# Mutating a minibinder against an archaeal Lrp/AsnC family regulator

A protein surface made of small hydrophobic side chains, hydroxyl groups, charges and exposed backbone poses a problem of balance. A binder must cover the nonpolar atoms while compensating the polar ones for the water they lose. The site considered here, on an archaeal Lrp/AsnC family transcriptional regulator, spreads such a mixture across strands, loops and part of a helix.

Target sequence: MIEREFRIDQKDREIITHIIENPEISQHKIAEKIGLTQPSVAMRLKKLKKMGAIEKQCGIAPTKLGLHIAKVEVVTTDTEELINRFIDCPYFLNGFIASGKKNVCLLFAGEEIPTLEAIVNGHIRPLEEVVSVEFNIIISTVKELITPIKMHIKRVKKQPCGIKIECKDCSLYKNDRCLGCPAIGQYKGNFW

The starting minibinder had 64 residues and three helices.

Starting sequence: MTEEEFMLLINELQKALMKAGISKAERREIKRAFKRVVDAPPGEFERIAREFIAMMRRMLERHQ

In silico complex, binder last:
């Protein structure tokens, strides 16, 4: 049996905490603050990174850039199928498989609430595996949600979520309630 | 068993059935039965959940 894969000591916890408080902090400054040499901090950081205990990721605050955030709670018979549909969707922030009757929670961000409603009503609610959906707009957050969003994306021919209807044939798109998919050439918003 | 424990088991069985490649008719049956569990009155939840679990186990056995 492999021993515990993830082991961190008090100095490792201090290193992690300083990085969380100031992601731009130098290893030299960390060493000064916790009473170690810079090589010792460097070695610990190499260990922590190799274990996956620390990961740096640039993110933006969607709400500060004018995006609405939608929380979509789903009762589905196929949790993995639903999650996998949206991995490459530009509107998609993250998804969770959860215990309970509502067994999937999806987060989307978008410029306009009608577009977020169009995703739910056109791309989620009609799915064969979906029993029910609750759609809510997040009014505010206690702590800022910071997440990576690619604001420039390579255009593709078909929506990544696998929906077969093209935007030009979609009544919500034609009626200007949906801005269209940022991954294809018919998107008419400004954020992507 | 608590309601949460029933739901965890139900989700695991649904995942196993989807991986087993059940038919379209079987998927519709699962969806209908699952909706009965989700909509169950509090006094009926355990009975309906146990019925659904038994149904799914029989279905999974047919696909072994």
């Amino acid at each position: 049996m492999i021993e515990r894969e993830f082991r961190i000591d008090q100095k490792d916890r201090e290193i992690i905490t300083h990085i969380i408080e100031n992601p731009e902090i130098s290893q030299h400054k960390i060493a000064e603050k916790i009473g170690l040499t810079q090589p010792s901090v460097a070695m610990r950081l190499k260990k922590l990174k190799k274990m996956g205990a620390i990961e740096k990721q640039c993110g933006i605050a969607p709400t500060k850039l004018g995006l609405h955030i939608a929380k979509v709670e789903v009762v589905t018979t196929d949790t993995e199928e639903l999650i996998n549909r949206f991995i490459d969707c530009p509107y998609f922030l993250n998804g969770f498989i959860a215990s309970g009757k509502k067994n999937v929670c999806l987060l989307f961000a978008g410029e306009e609430i009608p577009t977020l409603e169009a995703i739910v009503n056109g791309h989620i609610r009609p799915l064969e595996e979906v029993v029910s959906v609750e759609f809510n707009i997040i009014i505010s957050t206690v702590k800022e949600l910071i997440t990576p969003i690619k604001m420039h994306i390579k255009r593709v021919k078909k929506q990544p979520c696998g929906i077969k209807i093209e935007c030009k044939d979609c009544s919500l798109y034609k009626n200007d309630r949906c801005l269209g998919c940022p991954a294809i050439g018919q998107y008419k918003g400004n954020f992507w | 068993m608590t309601e949460e424990e029933f739901m965890l088991l139900i989700n695991e069985l649904q995942k196993a059935l989807m991986k087993a490649g059940i038919s379209k008719a079987e998927r519709r049956e699962i969806k209908r039965a699952f909706k009965r569990v989700v909509d169950a009155p509090p006094g009926e939840f355990e009975r309906i959940a146990r019925e659904f679990i038994a149904m799914m186990r029989r279905m999974l056995e047919r696909h072994q």

All structures and outcomes described here were computed rather than measured, with each design judged at its predicted interface. Each was made from, and compared with, the best design so far, called the incumbent. Mutations always refer to the binder.

## Design 1: Leu8Ile/Met18Ile/Arg28Ser

Leu8Ile/Met18Ile/Arg28Ser lowered predicted affinity. In the starting binder, Leu8 rested against target Ser99, Met18 covered target Thr77 and Asp78, and Arg28 grazed target Glu128. The variant could not be placed on the target reliably. Isoleucine branches close to the backbone and may have fitted these helical positions poorly, but no mutation was tested alone, and none was kept.

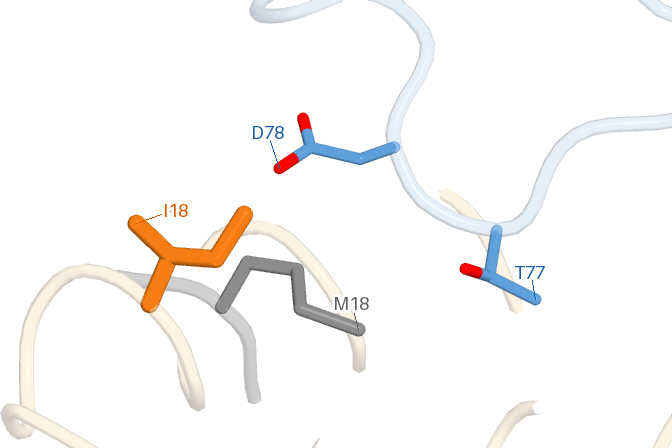
Met18Ile near target Thr77 and Asp78, with the old side chain gray, the new one orange and target residues blue. Each close-up shows one of several predicted models, with close polar atoms joined by dashes; the discussion ignores those that don't recur across predictions.

## Design 2: Glu3Leu/Lys15Arg/Phe45Arg

The calculation disfavored Glu3Leu/Lys15Arg/Phe45Arg. Binder Lys15 had formed a salt bridge with target Glu80, while target Lys101 lay against binder Phe45 and just within reach of binder Glu3. The new binding geometry was uncertain. Removing an acid and adding a positive charge near a target lysine could have been repulsive. The starting design remained the incumbent.

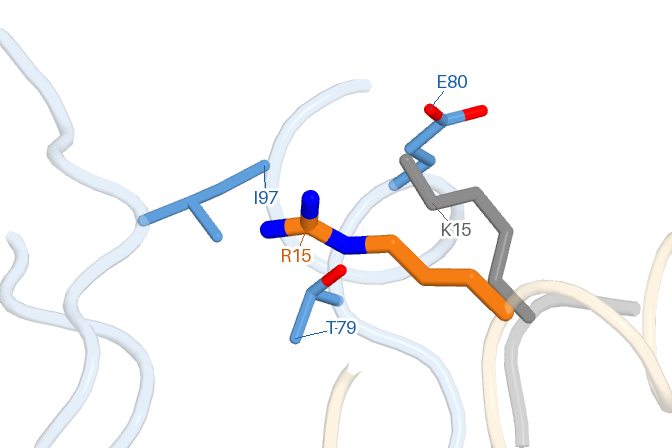
Lys15Arg beside target Thr79, Glu80 and Ile97.

## Design 3: Lys19Arg/Arg27Lys/Ile30Val

With Lys19Arg/Arg27Lys/Ile30Val, the design was predicted to bind more tightly, and it became the incumbent. Binder Lys19 had hardly reached target Glu80, whereas Arg19 formed a salt bridge with it. Val30 preserved the contact of Ile30 with target Thr77, and neither residue at binder position 27 engaged the target steadily. Arginine's longer reach offers a plausible explanation, although its contribution was not isolated.

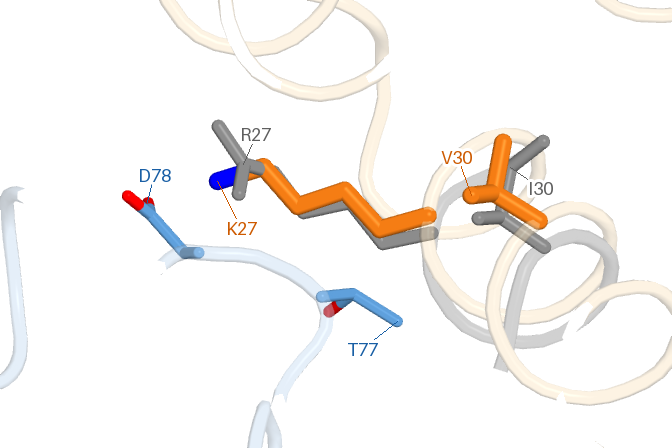
Ile30Val and Arg27Lys, shown with target Thr77 and Asp78.

## Design 4: Gln14Arg/Phe34Lys/Phe45Tyr

Gln14Arg/Phe34Lys/Phe45Tyr made the modelled interaction far weaker and was discarded. In the incumbent, Phe34 lay across target Val75, Thr76 and Thr77, Gln14 met target Thr77, and Phe45 met target Lys101. No dependable arrangement emerged for the variant. Replacing an aromatic ring with lysine may have forced a charge against nonpolar atoms, though the other mutations could also have contributed.

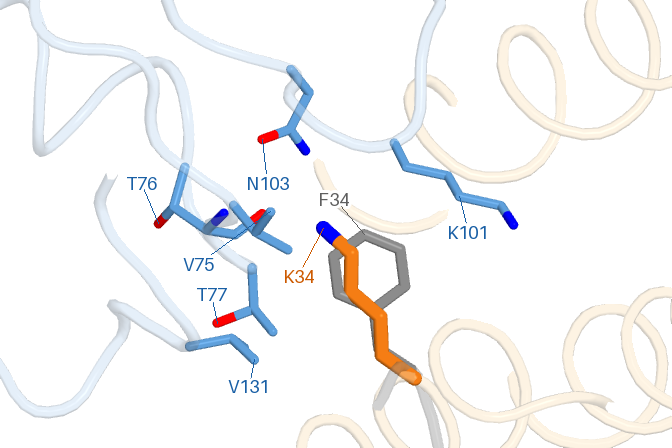
Phe34Lys, overlaid on the earlier design's pose, with target Val75, Thr76, Thr77 and Val131.

## Design 5: Leu8Gln/Lys31Glu/Phe34Val

Predicted affinity was much lower for Leu8Gln/Lys31Glu/Phe34Val, so the incumbent stood. Binder Lys31 had contacted target Thr77 and Val131 and hydrogen-bonded to the backbone of target Glu128 and Val130. A glutamate carboxylate cannot donate such bonds. Valine also offers less surface than binder Phe34, and glutamine is more polar than the leucine beside target Ser99. These remain possible causes, since the variant's placement was unresolved.

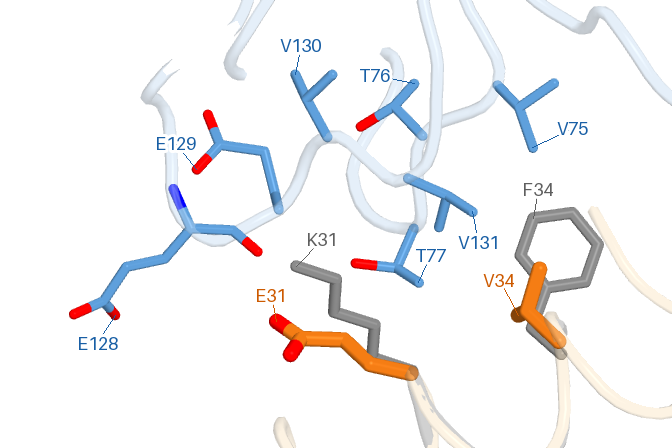
Lys31Glu and Phe34Val, superimposed on the earlier design's pose, with target Val75 to Thr77 and Glu128 to Val131.

## Design 6: Gln14Met

Gln14Met was computed to be favorable and was carried forward. Both side chains lay against target Thr77, but methionine can cover a threonine methyl group without burying a polar amide, which may explain the gain. Binder Asn11 also acquired a hydrogen bond to the backbone of target Gly100, suggesting a small adjustment in how the first helix sat.

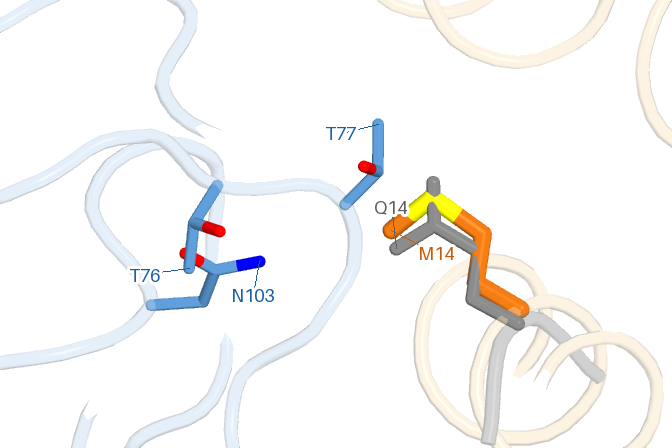
Gln14Met beside target Thr76, Thr77 and Asn103.

## Design 7: Phe34Leu

Phe34Leu left predicted affinity essentially unchanged and was not adopted. From the second helix, leucine retained the contacts with target Val75 and Thr77 and exchanged target Thr76 for Val131. An aromatic ring therefore appeared dispensable here, provided that another sizeable hydrophobic group covered a similar patch.

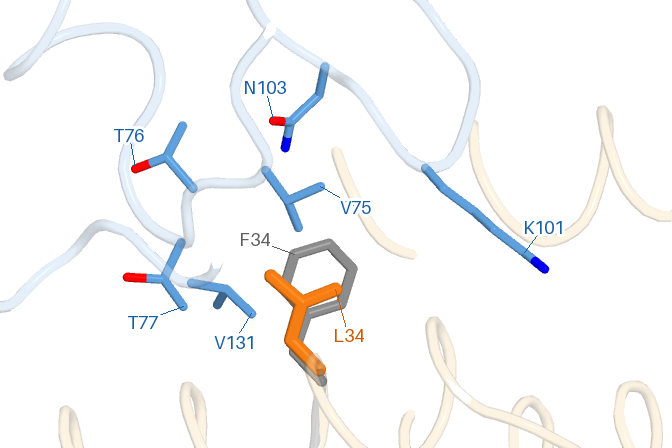
Phe34Leu among target Val75, Thr76, Thr77 and Val131.

## Design 8: Glu4Gln/Leu8Phe/Phe34Asn

Glu4Gln/Leu8Phe/Phe34Asn was strongly disfavored by the calculation and was dropped. Target Ser99 had been hydrogen-bonded to binder Glu4 and flanked by binder Leu8, but the new complex was too uncertain to assign contacts. Asparagine resembles leucine in shape yet is polar, so it may have suited the patch around target Val75 poorly. Crowding by the new binder Phe8 was another possibility.

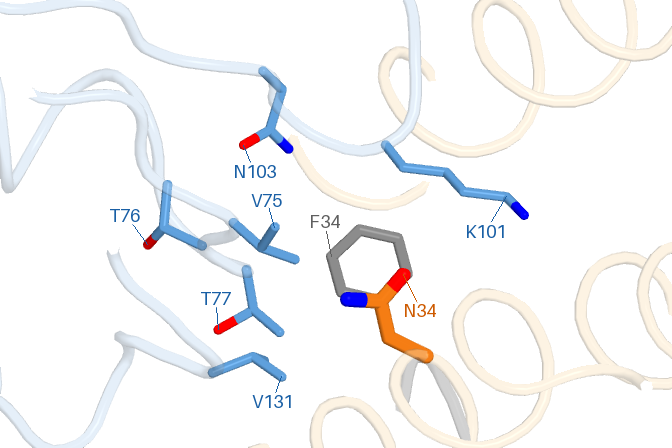
Phe34Asn, placed on the earlier design's pose, with target Val75, Thr76, Thr77 and Val131.

## Design 9: Lys15Arg

Lys15Arg alone raised predicted affinity, giving a new incumbent. Binder Lys15 had leaned against target Glu80, whereas Arg15 only brushed target Thr79, Glu80 and Ile97, so the contacts did not explain the gain. The same mutation had been part of design 2, which illustrates that an unfavorable combination can include a mutation useful in another setting.

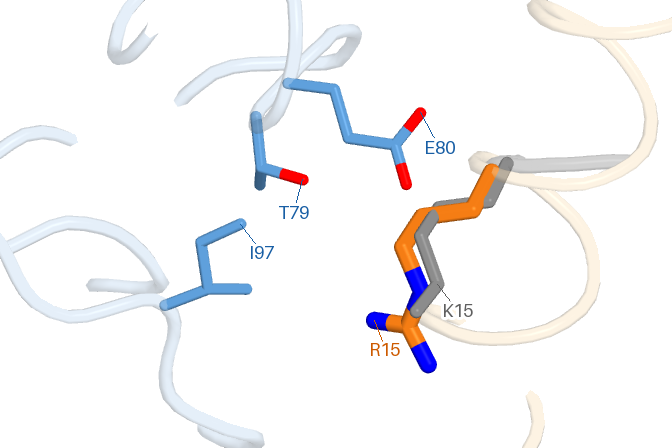
Lys15Arg with target Thr79, Glu80 and Ile97.

## Design 10: Glu5Gln/Phe6Tyr/Met59Phe

The modelled interaction grew stronger with Glu5Gln/Phe6Tyr/Met59Phe, and all three mutations were retained. Binder positions 5 and 6 in the first helix and 59 in the third had no persistent target contact before or after. An indirect effect on helix packing or overall charge was conceivable, but their contacts supplied no explanation.

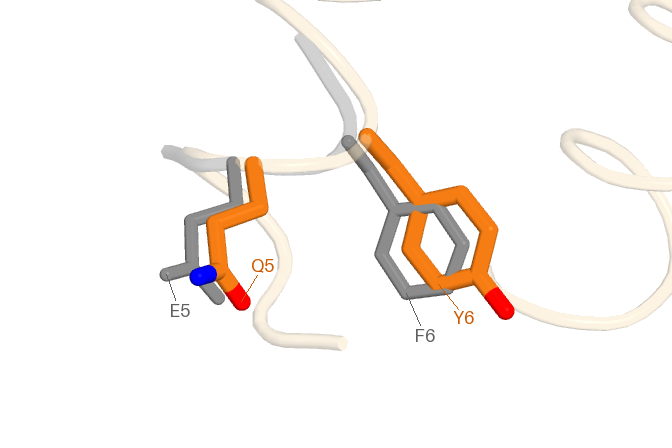
Glu5Gln and Phe6Tyr, with no target residue near enough to be drawn.

## Design 11: Lys24His

Lys24His was computed to be about neutral, and the incumbent kept its lysine. Either side chain merely skimmed target Glu128 from the second helix. So marginal a contact probably gained little from lysine's positive charge, even with an acidic partner.

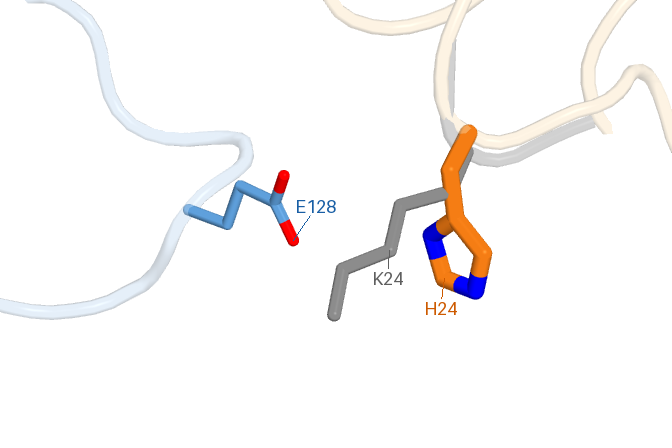
Lys24His near target Glu128.

## Design 12: Lys31Glu/Phe34Leu/Phe45Met

The Lys31Glu/Phe34Leu/Phe45Met variant was predicted to bind far more weakly and was set aside. Binder Glu31 still touched target Thr77 and Val131, but the hydrogen bonds to the backbone of target Glu128 and Val130 disappeared. Binder Leu34 covered the former phenylalanine patch plus target Val131, while Met45 lost the ring's faint contact with target Lys101. Elsewhere, binder Arg15 left target Glu80, and binder Val38 lost its backbone hydrogen bond to target Lys101.

Because Phe34Leu alone had been neutral in an earlier incumbent, the likeliest cause was Lys31Glu, which put a negative charge near backbone carbonyl oxygens. A role for Phe45Met could not be excluded.

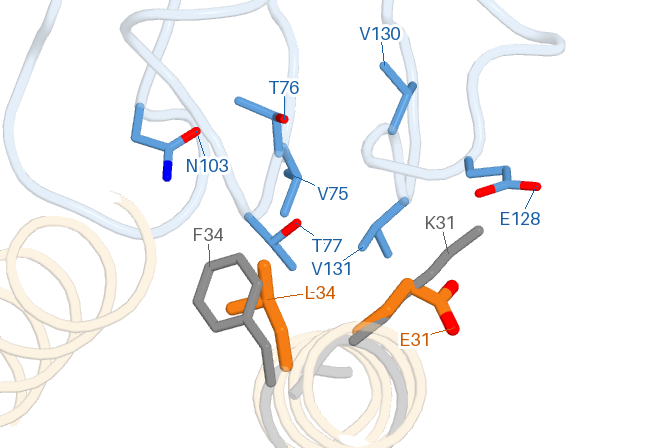
Phe34Leu and Lys31Glu with target Val75 to Thr77, Glu128, Val130 and Val131.

## Design 13: Met14Gln/Arg19Lys/Phe34Met

Met14Gln/Arg19Lys/Phe34Met was computed to be highly unfavorable, leaving the incumbent in place. Binder Gln14 stayed against target Thr77 and hydrogen-bonded to the backbone of target Thr76 and Thr77. However, Lys19 lost the salt bridge to target Glu80, and Met34 met target Val75 and Val131 while leaving both threonines. Binder Val38 and Phe45 settled against target Val75 and Lys101, respectively, but Val38 lost its backbone hydrogen bond and binder Arg15 parted from target Glu80.

Two of these mutations reversed changes from favored designs, which probably contributed. New hydrogen bonds need not help, because they also displace bonds to water.

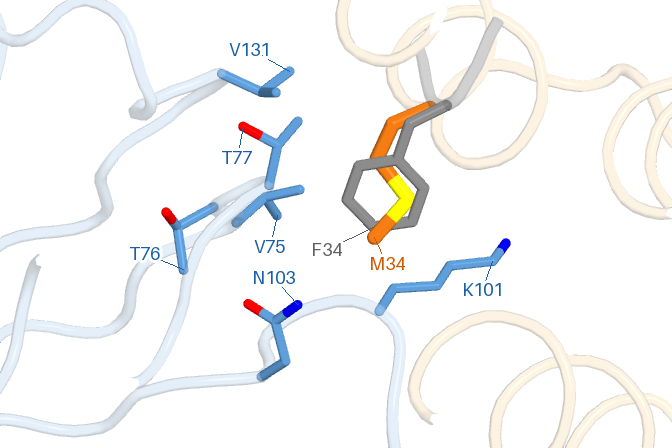
Phe34Met beside target Val75, Thr76, Thr77 and Val131.

## Design 14: Asn11Arg/Arg19Ile/Val38Ala

Predicted affinity fell sharply with Asn11Arg/Arg19Ile/Val38Ala, and none of the three was kept. Binder Asn11 had hydrogen-bonded to target Asn103 and the backbone of target Gly100, Arg19 had paired with target Glu80, and Val38 had held target Lys101 through packing and a backbone hydrogen bond. The variant found no convincing orientation. Arginine may have been too long for asparagine's place, while isoleucine cannot form a salt bridge and alanine offers less surface than valine.

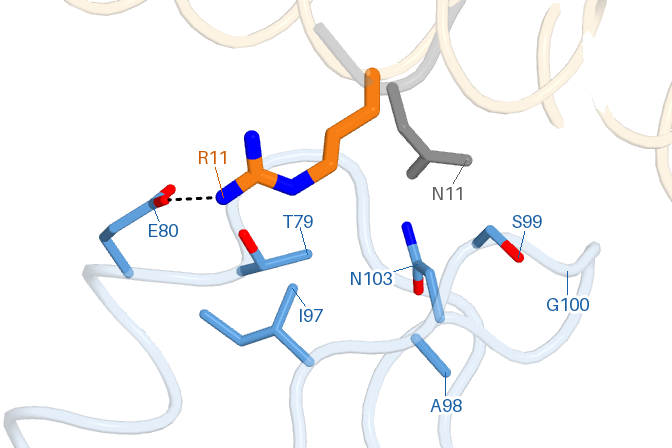
Asn11Arg with target Glu80, Ile97 to Gly100, and Asn103.

## Design 15: Met18Gln

Met18Gln weakened the modelled interaction, so methionine stayed. It had covered target Thr77 and Asp78 from the first helix. Glutamine maintained the aspartate contact but traded packing against the threonine for a hydrogen bond to its backbone. As at binder position 14, nonpolar coverage of target Thr77 seemed more valuable than an amide.

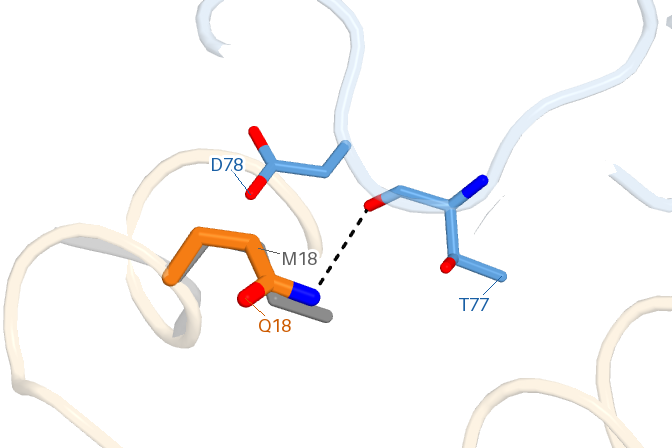
Met18Gln beside target Thr77 and Asp78.

## Design 16: Glu3Asp

Glu3Asp made no appreciable difference to predicted affinity and was not carried forward. In the incumbent, Glu3 formed a salt bridge with target Lys101, whereas the shorter aspartate made no lasting contact. This ion pair near the binder's amino terminus was apparently worth little, perhaps because water screened it.

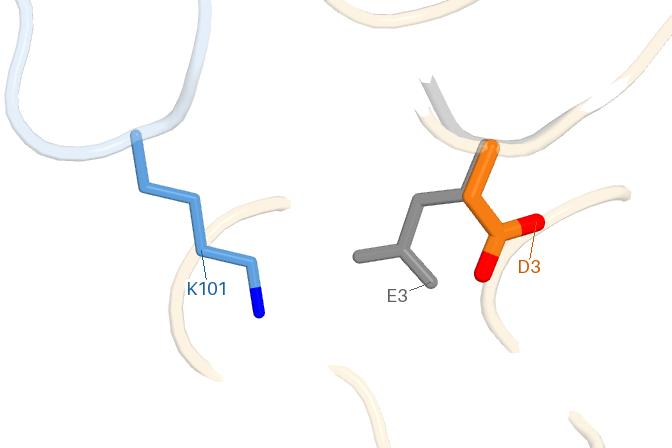
Glu3Asp near target Lys101.

## Design 17: Asn11Leu/Arg15Gln/Phe34Thr

The calculation heavily disfavored Asn11Leu/Arg15Gln/Phe34Thr, and the incumbent was retained. Binder Leu11 touched target Ile97 in place of the hydrogen bonds to target Gly100 and Asn103. Gln15 hydrogen-bonded to target Thr79 instead of contacting target Glu80, and Thr34 met only target Val131, leaving target Val75 to Thr77. Binder Val38 gained contact with target Val75. Lost hydrogen bonds and reduced hydrophobic coverage were both plausible causes, but could not be separated.

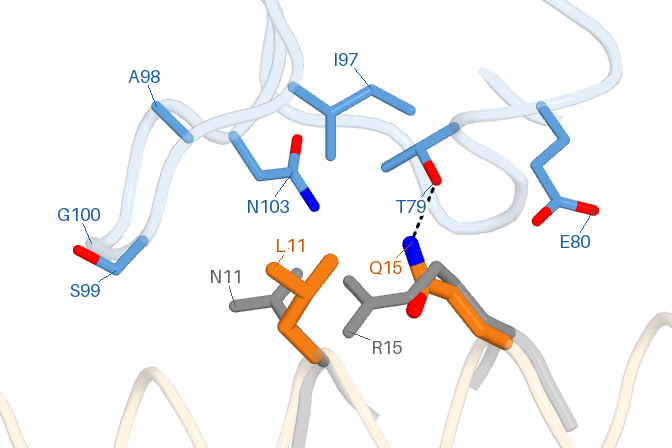
Asn11Leu and Arg15Gln with target Thr79, Glu80, Ile97, Gly100 and Asn103.

## The resulting binder

Design 10 was the best overall and was predicted to bind far more tightly than the start. It carried Glu5Gln/Phe6Tyr/Gln14Met/Lys15Arg/Lys19Arg/Arg27Lys/Ile30Val/Met59Phe.

Final sequence: MTEEQYMLLINELMRALMRAGISKAEKREVKRAFKRVVDAPPGEFERIAREFIAMMRRFLERHQ

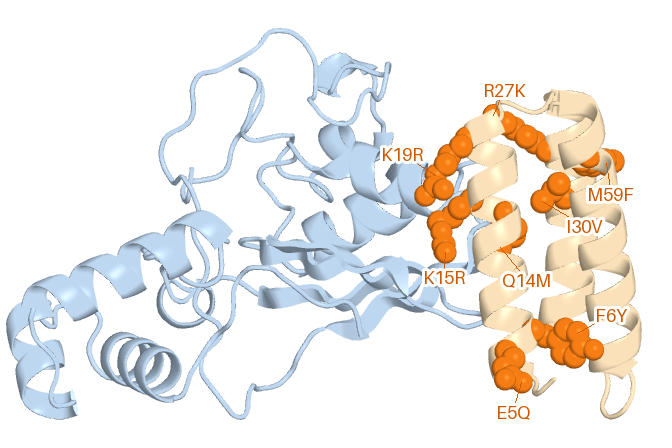
The whole final complex, with the target pale blue, the binder pale orange and side chains that differ from the start as orange spheres.

## What this target wants from a binder

The predictions favor a hydrophobic center, with binder Met14, Met18, Val30 and Phe34 gathered around target Thr77. Methionine was preferred to glutamine at both 14 and 18. At 34, which also covered target Val75, phenylalanine and leucine served about equally.

Around this center, they favor polar side chains matched to their partners: binder Asn11 for target Gly100 and Asn103, binder Lys31 for the backbone of target Glu128 and Val130, and binder Arg15 and Arg19 beside target Glu80. Of these, only position 15 was tested alone. Binder Met7, Leu8 and Val38 lined the target's Ser99 to Lys101 loop, and binder Lys35 lay against target Val131, while binder positions 3 and 24 tolerated the substitutions tried.

The calculations argue against exchanging nonpolar coverage of target Thr77 for hydrogen bonds. Less certainly, because these mutations came in combinations, they discourage an acid at binder position 31, a small or polar side chain at 34, and the loss of asparagine at 11 or arginine at 19.